The surface that the binder covers on its target, a rhodanese-like domain-containing protein from Arcticibacter tournemirensis, is built mostly from loops. These present a patch of valine, cysteine and proline side chains, bordered by lysine and arginine. The binder is a helical miniprotein of 93 residues. Every structure described here is predicted, and every binding outcome is inferred from those predictions rather than measured.

Target sequence: MRKTLSILVIVLIAALNSNAQLQKRYQLKKDPWNKDELIDPATLAALIKNPKASKPIIFNIGVVENIKGARHIGKASDKENLEQFRKALSSIPKSNSIVVYCGCCPFDRCPNIRPAFEMLKTQGFKNGKLLNLPTNIKVDWIDKGYPIE

Starting binder sequence: MEVPDELYMDIFEALYKKGYWVPYIDIADVLEDLYEEKGAESLREALEYMRENFDEIYRRIREKGAKVKREDLREALEKVYEKWMRKVEEAEQ

Modelled complex:
């Protein structure tokens, strides 16, 4: 009884420690955005292609290819680039639709997305959105034939 | 302990500029697994393990499906090692 209980407790503690590490990792990469703050690639592509559509201002805050019409900032994880992003935003009305993207990886794993999103929030943009690239810009944009520079 | 994501992005960028698409998440996963296995307790130790274990890193990157040439990966990792080791050395002064 006591040996079997001790083994069970050790196994349970090991399982709890593994779960704690997973939750710590998730907490460190917790996403501060809501689902309505995302825009799908097909939706953005349709806006770009439609000459009558009111198009969002698109910022490339990463290192990969420019989506057609995007303003290239560069890695938002770099302090100088993040400041350039802040300056670019300062001349844009807060009601404008803004889309930012990274493109290297799943958008929620990109180190440039969080600084850029937080900048949109601190600057008061109501209609700032993140491009939902579940894999990367190649798979979810370029290979789909969507507009690039 | 915790390696800044900027370091992994620097590796991705260095390879991307050489014409490779090595997924950022594969780079991060391989390196995070390595320093966990080695018991890295600081960024300095993580960087030293990255350099010391190049052959294993290359093997694991290739196992993820990356078609990076060995020497190009070496050059990218060395460039990032030098940049980040300078940051570590400056912080320790």

At the outset, helix 1 of the binder lays M9, F12 and Y16 across the patch, while its D10 and E13 form salt bridges with target K75. Binder W21, in the following loop, and Y24 and I25, in helix 2, extend the interface. Each candidate is made from the best design so far, the incumbent, and is compared with it. Residues belong to the binder unless identified as the target's.

The first candidate carries F12Q, replacing a helix 1 phenylalanine that rests against target V63, V64 and C104. The prediction classifies this mutation as strongly affinity-reducing. No reliable bound arrangement emerges, plausibly because a polar amide is a poor partner for these nonpolar side chains.

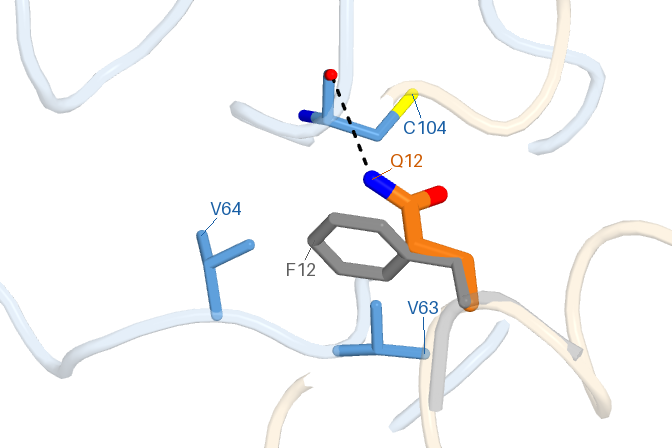
F12Q beside target V63, V64 and C104, with the old side chain in gray, the new one in orange and target residues in blue. Each close-up shows one of several predicted models, with close polar atoms joined by dashes; the text follows the consensus of the predictions, so the two can differ.

The second candidate combines E2S, at a loop position with no stable target contact, with F12Q on the valine and cysteine patch. If we introduce both, we can expect looser binding. The binder again cannot be placed with confidence, and the contacts do not explain why the penalty is smaller than for F12Q alone.

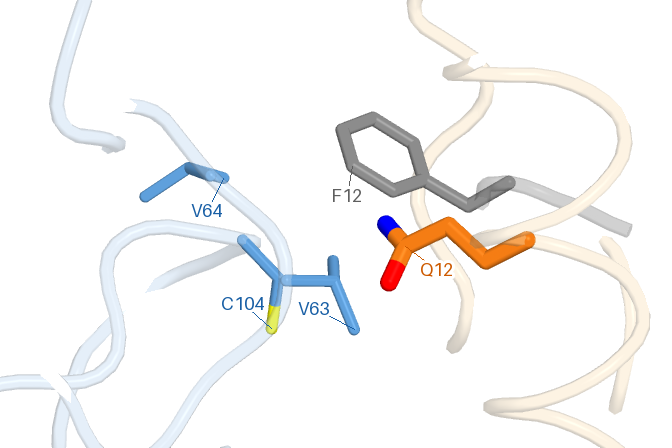
F12Q in the second candidate, with target V63, V64 and C104.

E6D and M9K alter helix 1 together. E6 lies near the like charge of target D78, and M9 touches target K75, C104 and P111. When the pair enters the incumbent, predicted binding is greatly weakened. The model finds no dependable pose. Repulsion between the new lysine and target K75 is a reasonable explanation, although E6D may contribute.

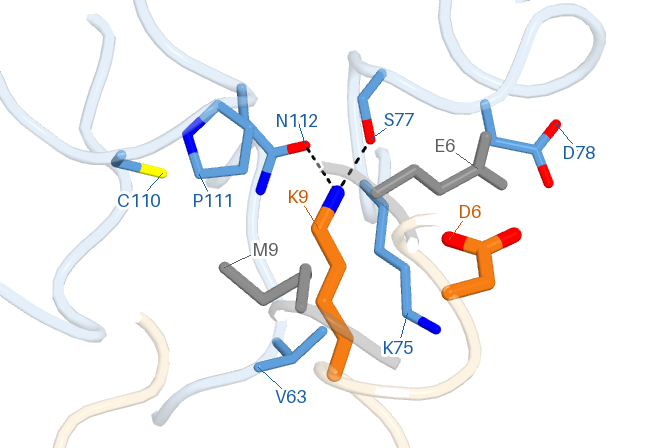
M9K and E6D among target V63, K75, S77, D78, C110, P111 and N112.

Next, V3I changes a loop residue that makes no consistent contact, while F12Q removes the ring from target V63, V64 and C104. This variant is predicted to lose much of its affinity. Its placement is uncertain, and F12Q, which has the same effect alone, is the likely cause.

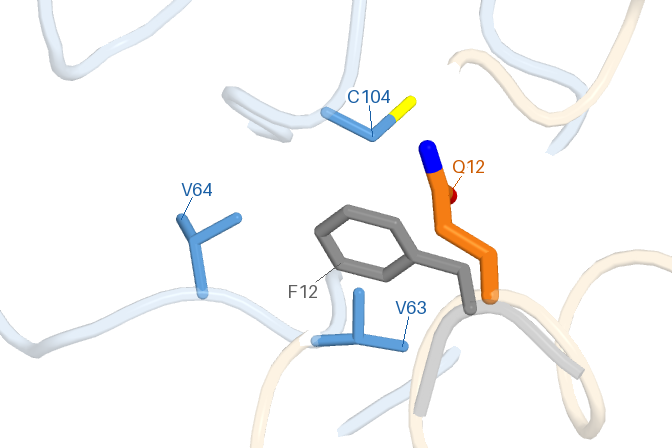
F12Q in the fourth candidate, with target V63, V64 and C104.

D5K and E32K reverse two charges. D5, in helix 1, leans on target P111, whereas E32, in helix 2, has no regular partner on the target. The computed classification is affinity-neutral. K5 still meets target P111 and K32 only grazes target R25, suggesting that the interface changes little. The incumbent stays.

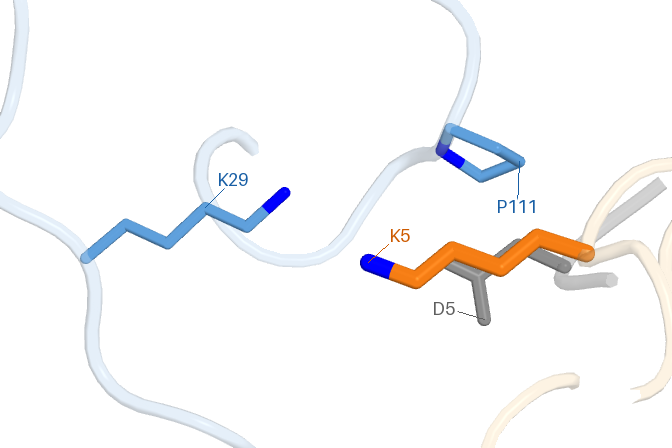
D5K with target K29 and P111.

Another candidate joins E2R, at the noncontacting loop position, to F12Y, which adds a hydroxyl to the ring lying on target V63, V64 and C104. If we make these mutations, the model shows looser binding. Y12 keeps all three neighbors, and D5, E6 and Y24 gain contacts, but W21 leaves target N136 and R2 approaches the positive charge of target K29. Either that repulsion or a hydroxyl on the nonpolar patch could be responsible.

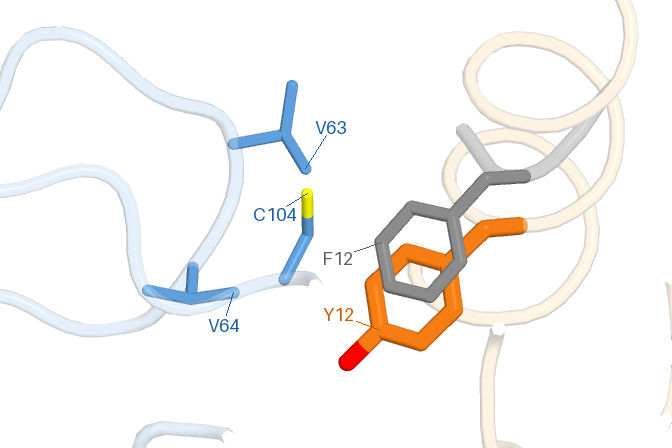
F12Y against target V63, V64 and C104.

M1R replaces the binder's first residue, which has no persistent contact with the target. When it is introduced, predicted binding is essentially unchanged. The arginine also finds no partner, which probably explains the indifference, although E13 stops packing against target K75. The mutation is not kept.

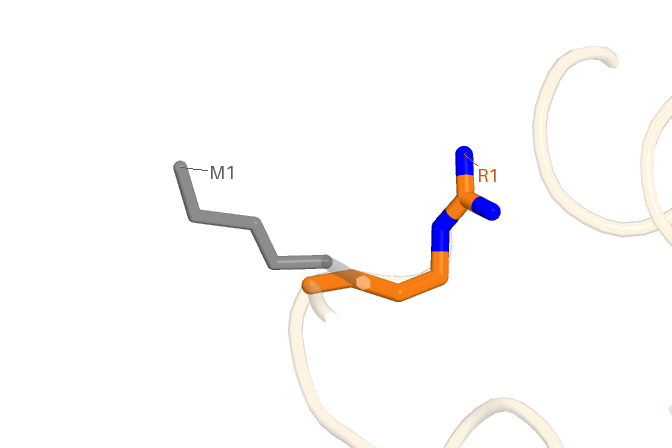
M1R, with the old binder laid onto the new pose and no target residue close enough to draw.

D10N neutralizes a helix 1 residue paired with target K75, and E32P puts proline at a helix 2 position lacking a steady contact. The variant is expected to keep about the incumbent's affinity and is not adopted. N10 merely brushes target K75, and P32 engages nothing on the target. The lost salt bridge may be dispensable because E13 pairs with the same lysine.

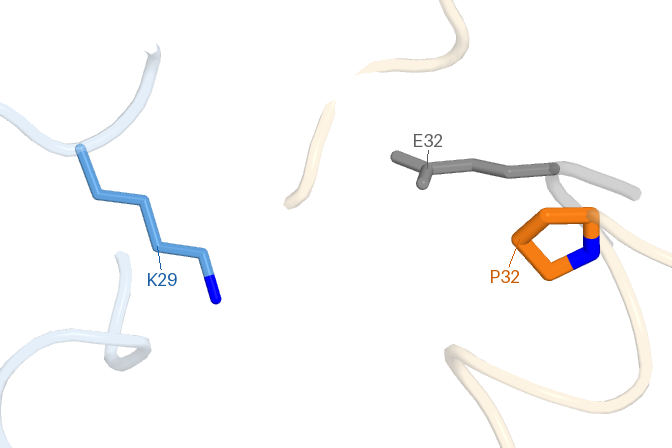
E32P with target K29.

M9E places a carboxylate where methionine lies against target K75, C104 and P111. The mutation is classified as affinity-enhancing in the prediction, and this candidate becomes the incumbent. E9 preserves those contacts and adds a hydrogen bond to target N112. Elsewhere, D5 forms a salt bridge with target R109, Y24 packs against that arginine, and E6 reaches target P111. Glutamate appears to suit a partly polar site, offering methylene groups for packing and a negative, hydrogen-bonding tip near a lysine.

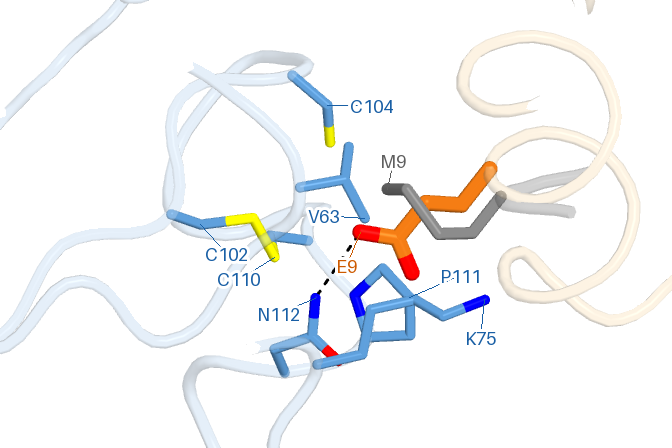
M9E among target V63, K75, C102, C104, C110, P111 and N112.

On this background, F12E substitutes an acid for the ring covering target V63, V64 and C104. If we introduce it, we see much looser binding in the model. No trustworthy pose results, probably because burying a charge against these side chains strips it of water without compensation.

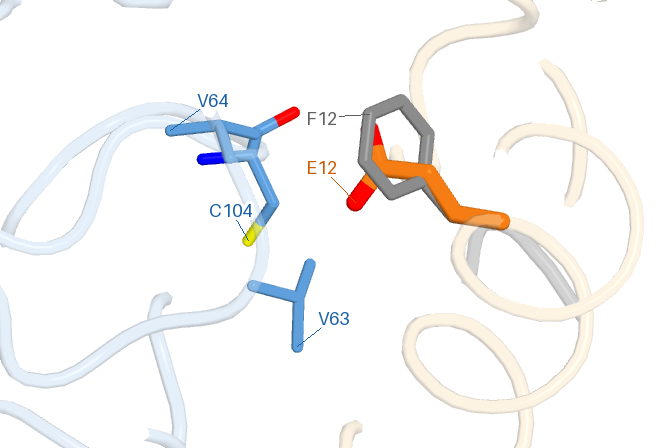
F12E laid onto the earlier design's pose, with target V63, V64 and C104.

D5N and Y24M change two neighbors of target R109. D5 pairs with its charge and touches target P111, while Y24 lies against the arginine and target C104 and C105. When both enter the incumbent, predicted binding is greatly improved, and both are carried forward. N5 hydrogen-bonds to the side chain and backbone of target R109, and M24 retains the tyrosine's partners. Y16 loses a hydrogen bond to target E65, and D33 and E36 lose salt bridges to target R25. Flexible methionine may fit the cysteines better, but its contribution cannot be separated from that of N5.

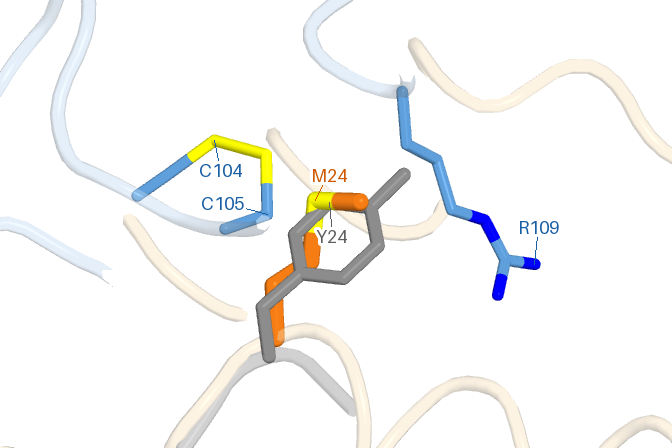
Y24M with target C104, C105 and R109.

The next pair is E9N and M24F. E9 contacts target K75, P111 and N112, and M24 covers target C104, C105 and R109. The variant is predicted to lose affinity. N9 keeps the hydrogen bond to target N112 but no longer meets target K75, F24 keeps the methionine's neighbors, and Y16 regains its bond to target E65. The shorter, neutral residue at 9 or the rigid ring at 24 could account for the loss.

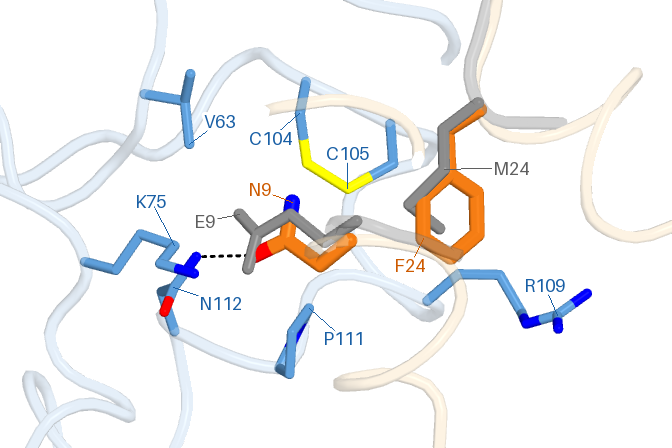
E9N and M24F with target V63, K75, C104, C105, R109, P111 and N112.

M24H changes only the methionine resting on target C104, C105 and R109. Its computed classification is strongly affinity-reducing. H24 touches the cysteines but not target R109, which also loses its packing and a hydrogen bond with N5 and its salt bridge with E32. Contacts gained by Y16 and W21 do not compensate. A compact, polar ring seems unable to support the interactions around the arginine.

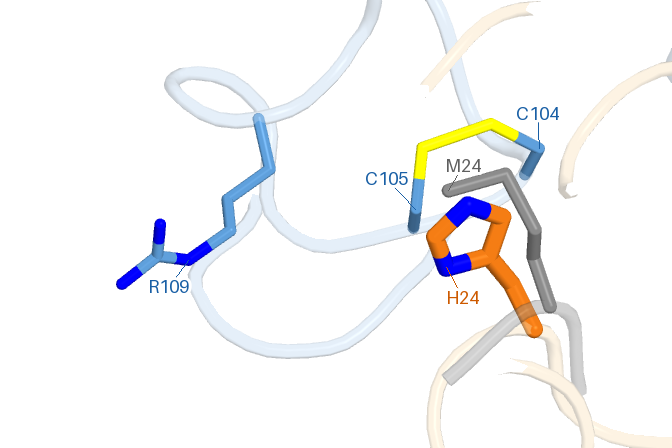
M24H with target C104, C105 and R109.

Y8A and E13R both fall in helix 1, where Y8 skims target R109 and E13 touches target V63 while pairing with target K75. If we introduce them, much looser binding is expected. A8 has no stable contact, and R13 keeps target V63 but loses the salt bridge. The binder shifts, with N5 and E9 each giving up a contact. Charge reversal beside the lysine is a likely cause, though removing the tyrosine may also matter.

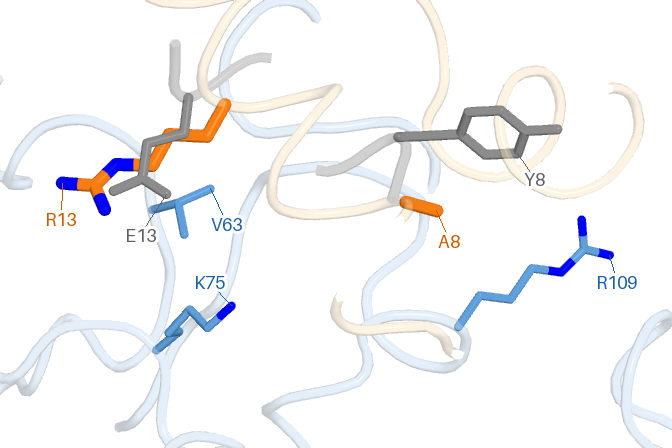
E13R and Y8A with target V63, K75 and R109.

N5D restores aspartate where asparagine hydrogen-bonds to target R109, and F12M replaces the ring on target V63, V64 and C104. When they are introduced together, modelled binding improves, giving a new incumbent. D5 forms a salt bridge with target R109, and M12 lies on target V64 and C104. W21 gains contact with target V64, and the backbones of M24 and target C104 become hydrogen-bonded, while Y16 loses its bond to the backbone of target E65. Methionine may preserve nonpolar packing while letting its neighbors settle, but neither mutation is tested alone.

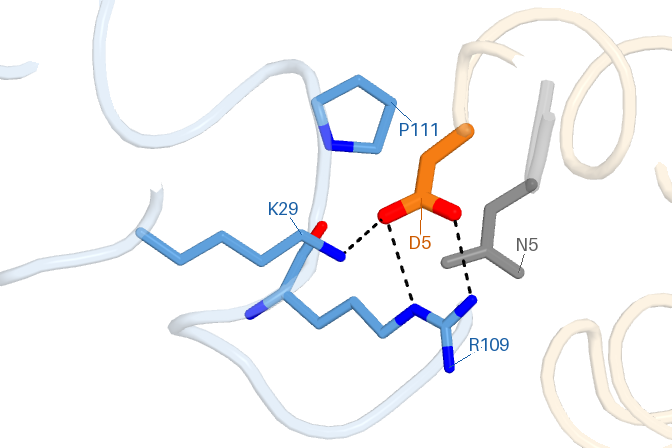
N5D with target K29, R109 and P111.

M24W puts tryptophan where methionine packs against target C104, C105 and R109 and makes that backbone hydrogen bond. The variant is predicted to suffer a large loss of affinity. No convincing pose is found, perhaps because the indole is too bulky for this close approach.

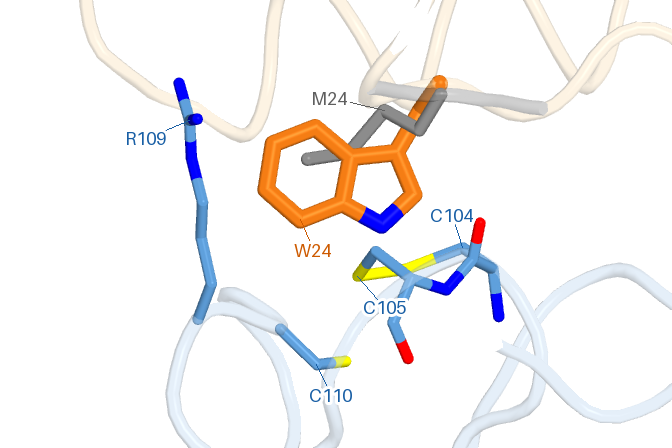
M24W laid onto the earlier design's pose, with target C104, C105, R109 and C110.

The best design overall is therefore the one produced by N5D and F12M. Because position 5 has reverted, it differs from the start only by M9E, F12M and Y24M. Its interface is modelled with confidence, and its predicted binding is far better than that of the starting design.

Final binder sequence: MEVPDELYEDIMEALYKKGYWVPMIDIADVLEDLYEEKGAESLREALEYMRENFDEIYRRIREKGAKVKREDLREALEKVYEKWMRKVEEAEQ

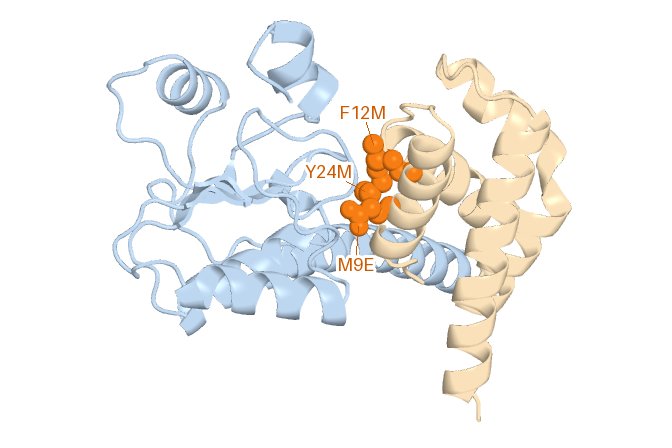
The whole final complex, with the target in pale blue, the binder in pale orange and the side chains that differ from the start as orange spheres.

Against this target, the predictions favor flexible nonpolar side chains at the center of the interface and acids around it. The favored combination has methionine at binder position 12, on target V64 and C104, and at position 24, on target C104, C105 and R109, with Y16, W21 and I25 supplying further packing that no mutation tests. Glutamate at 9 engages target K75 and N112, glutamate at 13 pairs with target K75, and aspartate or asparagine at 5 holds target R109. Positions 1, 10 and 32 appear tolerant, at least in the starting design. The predictions disfavor polar or charged groups at 12 and rings in place of methionine at 24. On the less direct evidence of paired mutations, they also argue against positive charge at 9 or 13, beside target K75.